User: What is the starting design, and how does it sit on its target?
Target, a LAGLIDADG homing endonuclease from a flowering plant: MALVIPEELKAKAEVWYGDEKGQERISFFLREVEMPNGLLPVKDIIECGFVEECGFVWVKQKKKVEHKFEKIGRQVSYGTEISAYVEKHKIRKLTGVKVKELLLWVNLAEIYAADPLAERITFKIPSGLSKTFPARHS
Starting minibinder, 70 residues: EYDELYKLFGSPEDKELLQDVAAANWMGEDALRALADRKYGDNPEARARYLRRGEEIRREALEFIRRKRQ

Modelled complex:
């Protein structure tokens, strides 16, 4: 299912095209909100956008990426279209990212730092449940 | 693959509970109880039924996965 970005957000967005620029922008956004680099291991980026006013970010990539995070001990899937609202230490209203458990893909809804130094990262799902992991190399 | 497991449970209620069980399995031992408290904290019978059915679904899901890996 294609990501539907509201026209108001698109009109205010700065947009970048191509993988090299997209990767640089994603790394920049994670650094600016003080979240661990490598949290969004997307590949072959087609475009990404950012709306400074509200922190809205999207990424479109050529195909779904599955990545196993050793710190989480789970397979994580990054869809062809990902969006979120980013702010210091928080990525909220996350779409397009899922964790595999019991052969099911569980949607991630929010990722945030549990402490000011971002040494612990909390993953939250739509049901309100959350789990905290160490982010030792942030 | 995930459609296969999802189809083992026919009712919408069981399918929703399967999602809760998967999330709880990832989140930790107390997570399903936390969800039960959130959903049915004022109804002990419903809470007990939810937890018992959830444990049954977890067991069936794990057994399905074990058989599939043969």

Model: The binder has four helices. The second lies across the target's strands, setting Trp26 among target Arg74, Val99, Glu101, Leu108, Phe123 and Phe133. The first and fourth meet the target's Leu102 to Leu104 stretch, and the third reaches target Ser127 and Leu129. Every structure and outcome here is computed, with no experiment behind it.

User: Assume binder glutamine 19 to tyrosine and valine 21 to glutamate are introduced. Is binding predicted to drop?

Model: Yes, it is predicted to drop. The original residues only graze target Leu102, Leu104 and Trp105, and the variant has no reliable placement, so the cause is unclear. The start remains the running best.

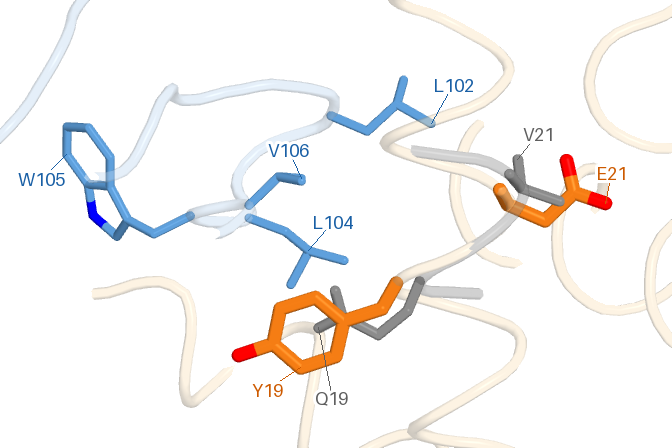
Glutamine 19 to tyrosine and valine 21 to glutamate near target Leu102 and Leu104, with old side chains gray, new ones orange and target residues blue. Only one of the repeated predictions is pictured each time, with dashes for its possible hydrogen bonds; some don't hold up in repeat predictions, and the text doesn't count them.

User: Do glutamate 1 to alanine, tyrosine 2 to phenylalanine and leucine 62 to lysine improve recognition?

Model: No, predicted recognition is about unchanged, and they are left behind. The salt bridge to target Lys100 goes, Phe2 shifts from target Leu104 to Leu103, and Lys62 only brushes target Leu102. The old contacts seem dispensable.

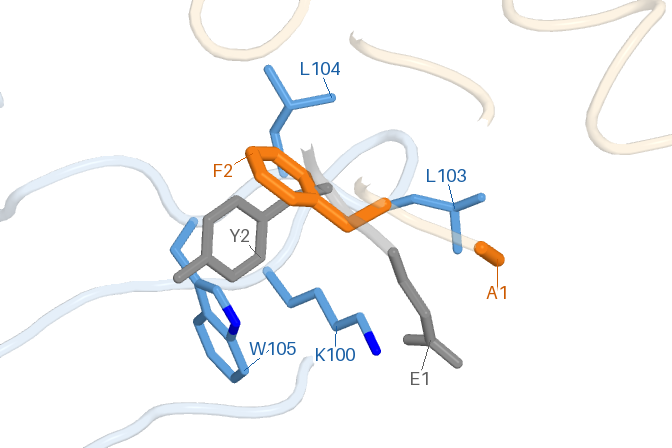
Tyrosine 2 to phenylalanine and glutamate 1 to alanine, with target Lys100, Leu103 and Leu104.

User: Would a variant with tyrosine 2 to glutamate and tryptophan 26 to phenylalanine bind less well?

Model: No, it is predicted to bind far better and becomes the running best. Glu2 still meets target Leu104. Phe26 keeps most of the pocket, giving up target Leu108 and a backbone hydrogen bond to target Lys131. Binder Ala34 and Arg38 gain packing against target Leu129 and Gly128. The smaller ring may let the binder settle closer, though neither mutation is isolated.

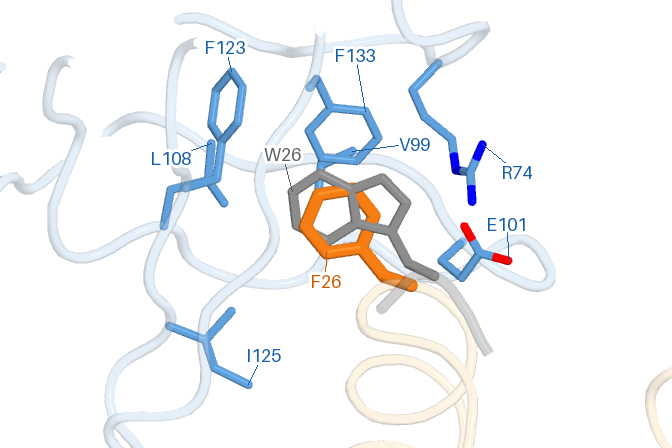
Tryptophan 26 to phenylalanine among target Arg74, Val99, Phe123 and Phe133.

User: Tell me whether glutamate 2 to lysine with alanine 22 to leucine improves affinity.

Model: No, predicted affinity drops sharply, and no dependable pose emerges. Binder Ala22 sits against target Glu101 and Leu104, where leucine may not fit, though the charge reversal could also matter.

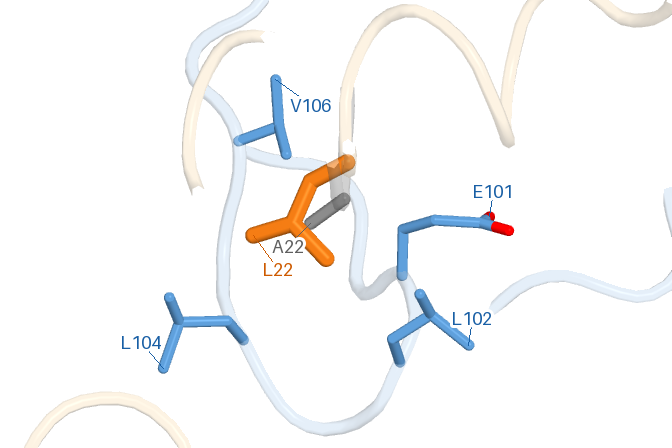
Alanine 22 to leucine beside target Glu101 and Leu104.

User: Quick question: do leucine 18 to valine and arginine 38 to threonine help binding?

Model: No, predicted binding is worse. Val18 still reaches target Leu104, but Thr38 loses the hydrogen bond to target Ser127's backbone and the contact with Gly128. Threonine is probably too short.

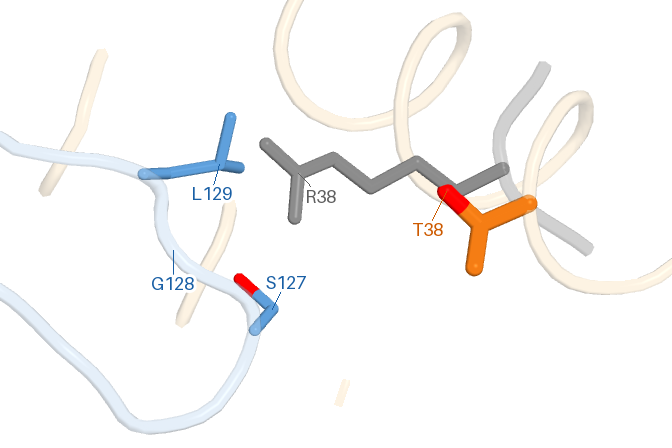
Arginine 38 to threonine near target Ser127 and Gly128.

User: Assume alanine 23 to valine, phenylalanine 26 to tryptophan and arginine 38 to leucine. Does binding fall?

Model: Yes, it is predicted to fall steeply. Val23 and Trp26 both add contact with target Ile125, but Leu38's side chain cannot hydrogen bond to target Ser127, and binder Ala34 leaves target Leu129. Extra bulk may push the third helix away.

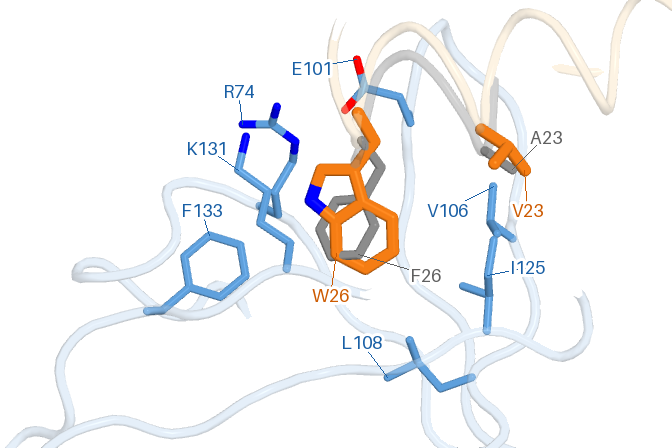
Phenylalanine 26 to tryptophan and alanine 23 to valine, with target Val106, Ile125 and Phe133.

User: Is recognition improved by glutamate 2 to tyrosine, phenylalanine 26 to tryptophan and methionine 27 to phenylalanine?

Model: No, predicted recognition worsens greatly, leaving no trustworthy pose. Tyr2 and Trp26 are both in the start, which casts suspicion on Phe27: a rigid ring may not fit where methionine meets target Ile125 and Leu129.

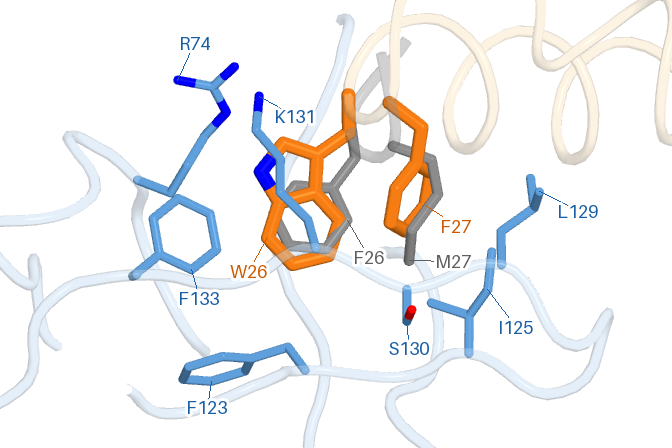
Phenylalanine 26 to tryptophan and methionine 27 to phenylalanine, with target Phe123, Ile125 and Leu129.

User: Would glutamine 19 to phenylalanine with alanine 31 to tryptophan bind less well than the running best?

Model: Yes, much less well in the prediction. The rings gain packing on target Val106 and Leu129 respectively, but binder Glu2 and Leu5 lose target Leu104, and Ala34 loses target Leu129. The rings may prop the surfaces apart.

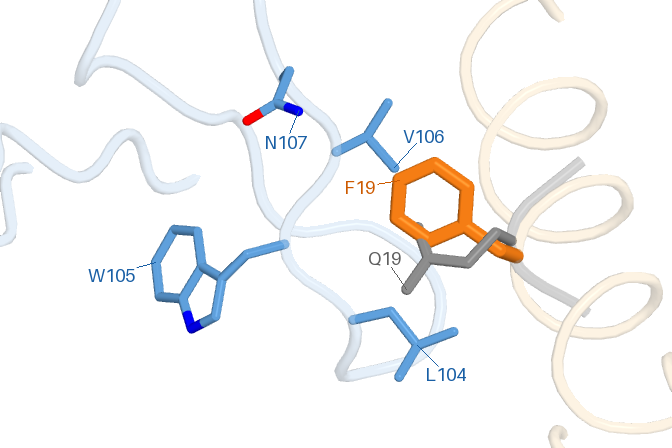
Glutamine 19 to phenylalanine near target Trp105 and Val106.

User: Does affinity improve with leucine 18 to proline, leucine 35 to phenylalanine and isoleucine 65 to phenylalanine?

Model: No, predicted affinity drops heavily. Phe35 adds target Ser127, but Pro18 nearly loses target Leu104, and Phe65 lets go of target Leu102 and Leu103. Proline may also distort the second helix.

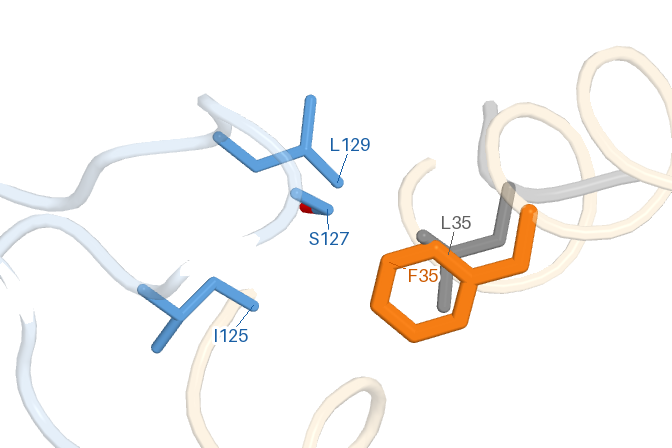
Leucine 35 to phenylalanine beside target Ser127 and Leu129.

User: Do tyrosine 6 to lysine and leucine 18 to proline make it bind better?

Model: No, it is predicted to bind worse. Both original residues cover target Leu104, whereas Lys6 makes no lasting contact and Pro18 hardly reaches it. Binder Phe9 moves in, apparently without making up the loss.

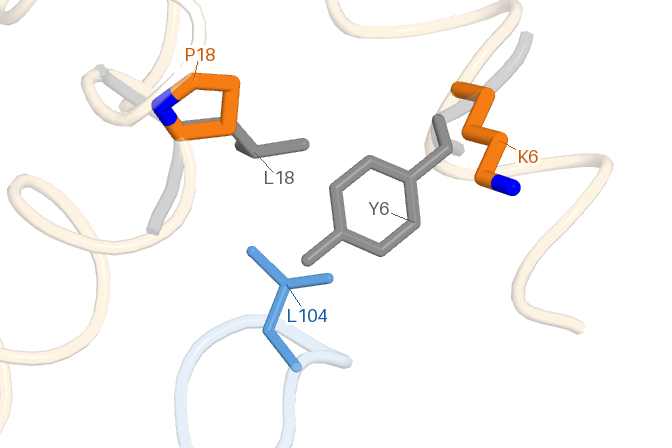
Leucine 18 to proline and tyrosine 6 to lysine around target Leu104.

User: Suppose glutamate 1 to aspartate, alanine 22 to lysine and phenylalanine 64 to lysine. Does binding drop?

Model: Yes, a large drop is predicted, with no credible pose. The lysines put charge where nonpolar side chains meet target Leu104 and Leu103. Enlarging Ala22 again accompanies a setback, though never on its own.

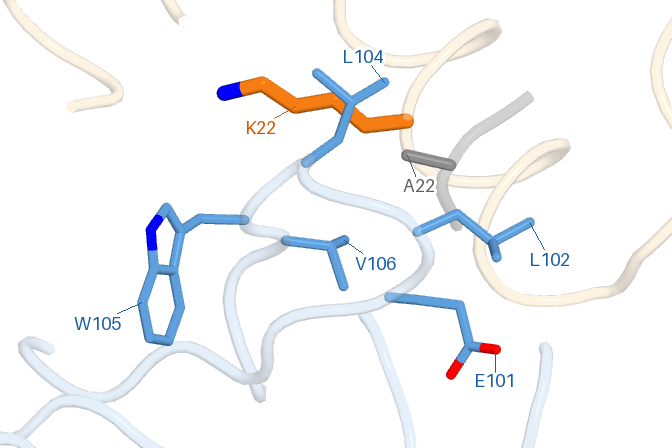
Alanine 22 to lysine near target Glu101 and Leu104.

User: Do phenylalanine 26 to tryptophan and leucine 32 to phenylalanine confer better recognition?

Model: No, predicted recognition worsens. Position 32 stays off the target. Trp26 regains target Leu108 and the backbone bond to Lys131, yet binder Ala34 again loses target Leu129. This is the clearest hint that the pocket prefers phenylalanine.

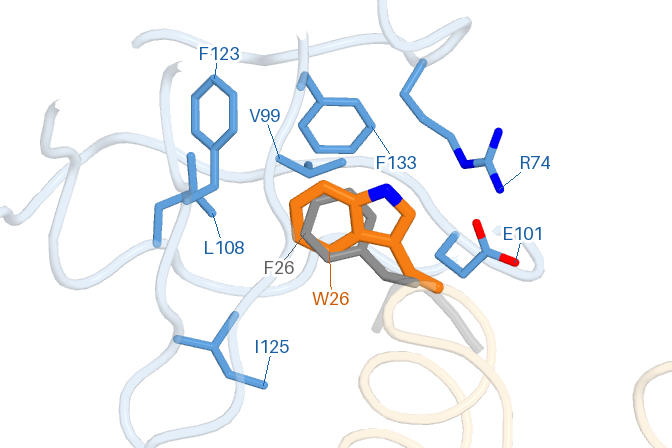
Phenylalanine 26 to tryptophan among target Leu108, Phe123 and Phe133.

User: Would glutamate 1 to aspartate, glutamate 2 to serine and leucine 62 to lysine weaken binding?

Model: No, the variant is predicted to bind about as well and is not kept. Asp1 and Ser2 only skim target Leu103, while Lys62 keeps contact with target Leu102, plausibly through its carbon chain.

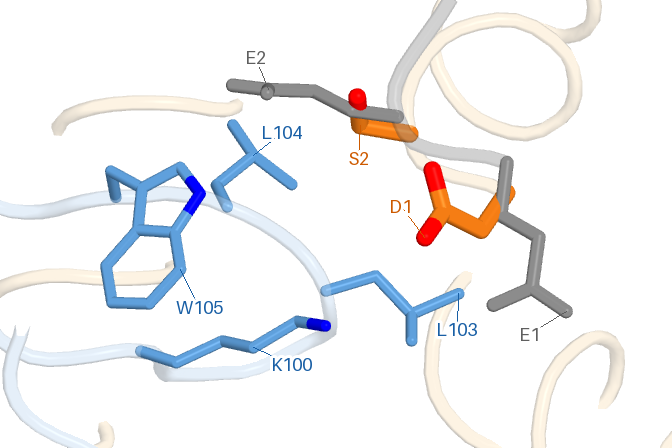
Glutamate 2 to serine and glutamate 1 to aspartate near target Leu103 and Leu104.

User: Tell me whether tyrosine 6 to arginine, asparagine 25 to aspartate and methionine 27 to isoleucine improve affinity.

Model: Yes, predicted affinity improves, making this the running best. Ile27 keeps target Ile125, Leu129 and Ser130 and adds a backbone hydrogen bond to Lys131. Binder Phe26 gains target Leu108 and Ile125, and binder Gln19 bonds to target Trp105's backbone. Better seating may outweigh two apparent costs: Arg6 scarcely reaches target Leu104, and Asp25 trades a hydrogen bond to target Glu101 for a like-charge approach.

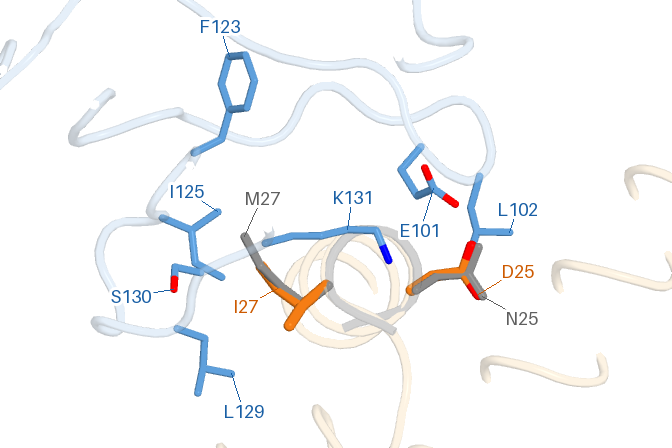
Methionine 27 to isoleucine and asparagine 25 to aspartate, with target Glu101, Ile125 and Leu129.

User: Quick check: do isoleucine 27 to leucine and leucine 35 to lysine help binding?

Model: No, predicted binding is far worse. Leu27 keeps similar packing, though the backbone bond to target Lys131 passes to binder Phe26. Lys35 and binder Ala34 both lose target Leu129, which probably needs nonpolar cover.

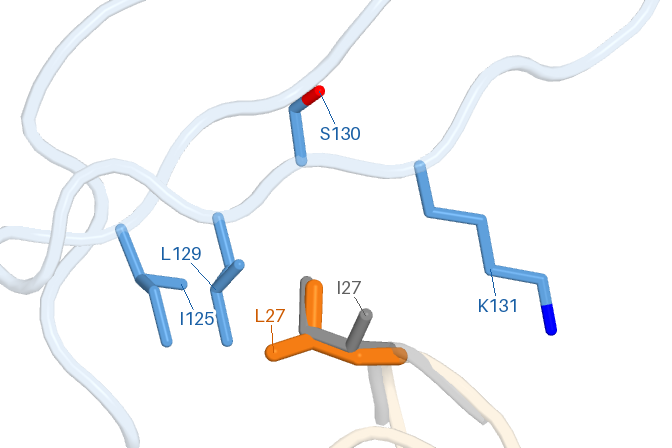
Isoleucine 27 to leucine beside target Ile125 and Leu129.

User: Assume glycine 10 to proline, arginine 38 to glutamine and lysine 68 to leucine. Is a drop predicted?

Model: No, binding is predicted to rise, and all three are kept. Gln38 holds the hydrogen bond to target Ser127 with less packing, Leu68 grazes target Leu103, and Pro10, away from the target, might stiffen its loop. Ile27's backbone bond disappears, so the contacts do not readily explain the gain.

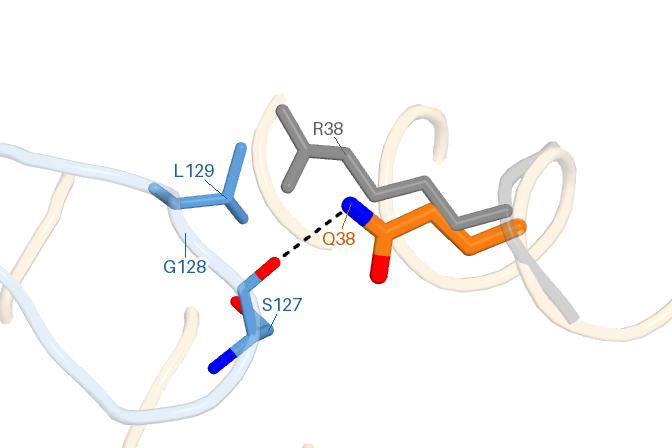
Arginine 38 to glutamine near target Ser127, Gly128 and Leu129.

User: Which design is best overall?

Model: That one, with a confidently modelled interface and far better predicted binding than the start: EEDELRKLFPSPEDKELLQDVAAADFIGEDALRALADQKYGDNPEARARYLRRGEEIRREALEFIRRLRQ

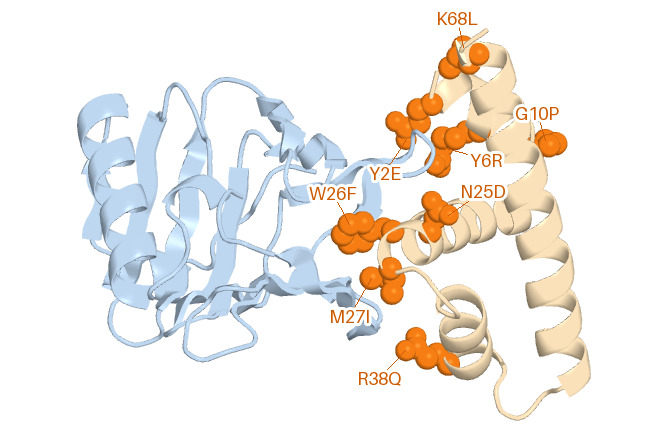
The final complex, target pale blue and binder pale orange, with side chains that differ from the start as orange spheres.

User: What does this target want from a binder?

Model: The predictions favor a closely fitted, mostly nonpolar face, although the mutations come in groups, so individual preferences are inferred. Binder position 26 suits phenylalanine, in the pocket around target Val99, Phe123 and Phe133. Isoleucine at 27 and leucine at 35 cover target Leu129, and 38 suits a long hydrogen-bond donor for target Ser127's backbone. Binder Leu18, a small Ala22, Phe64 and Ile65 hold the target's Leu102 to Leu104 stretch, while positions 1 and 62 look forgiving.

The predictions discourage tryptophan at 26, added bulk at 22, rings at 19, 27 or 31, proline at 18, and lysine at 35 or 64. Fit appears to matter more than size.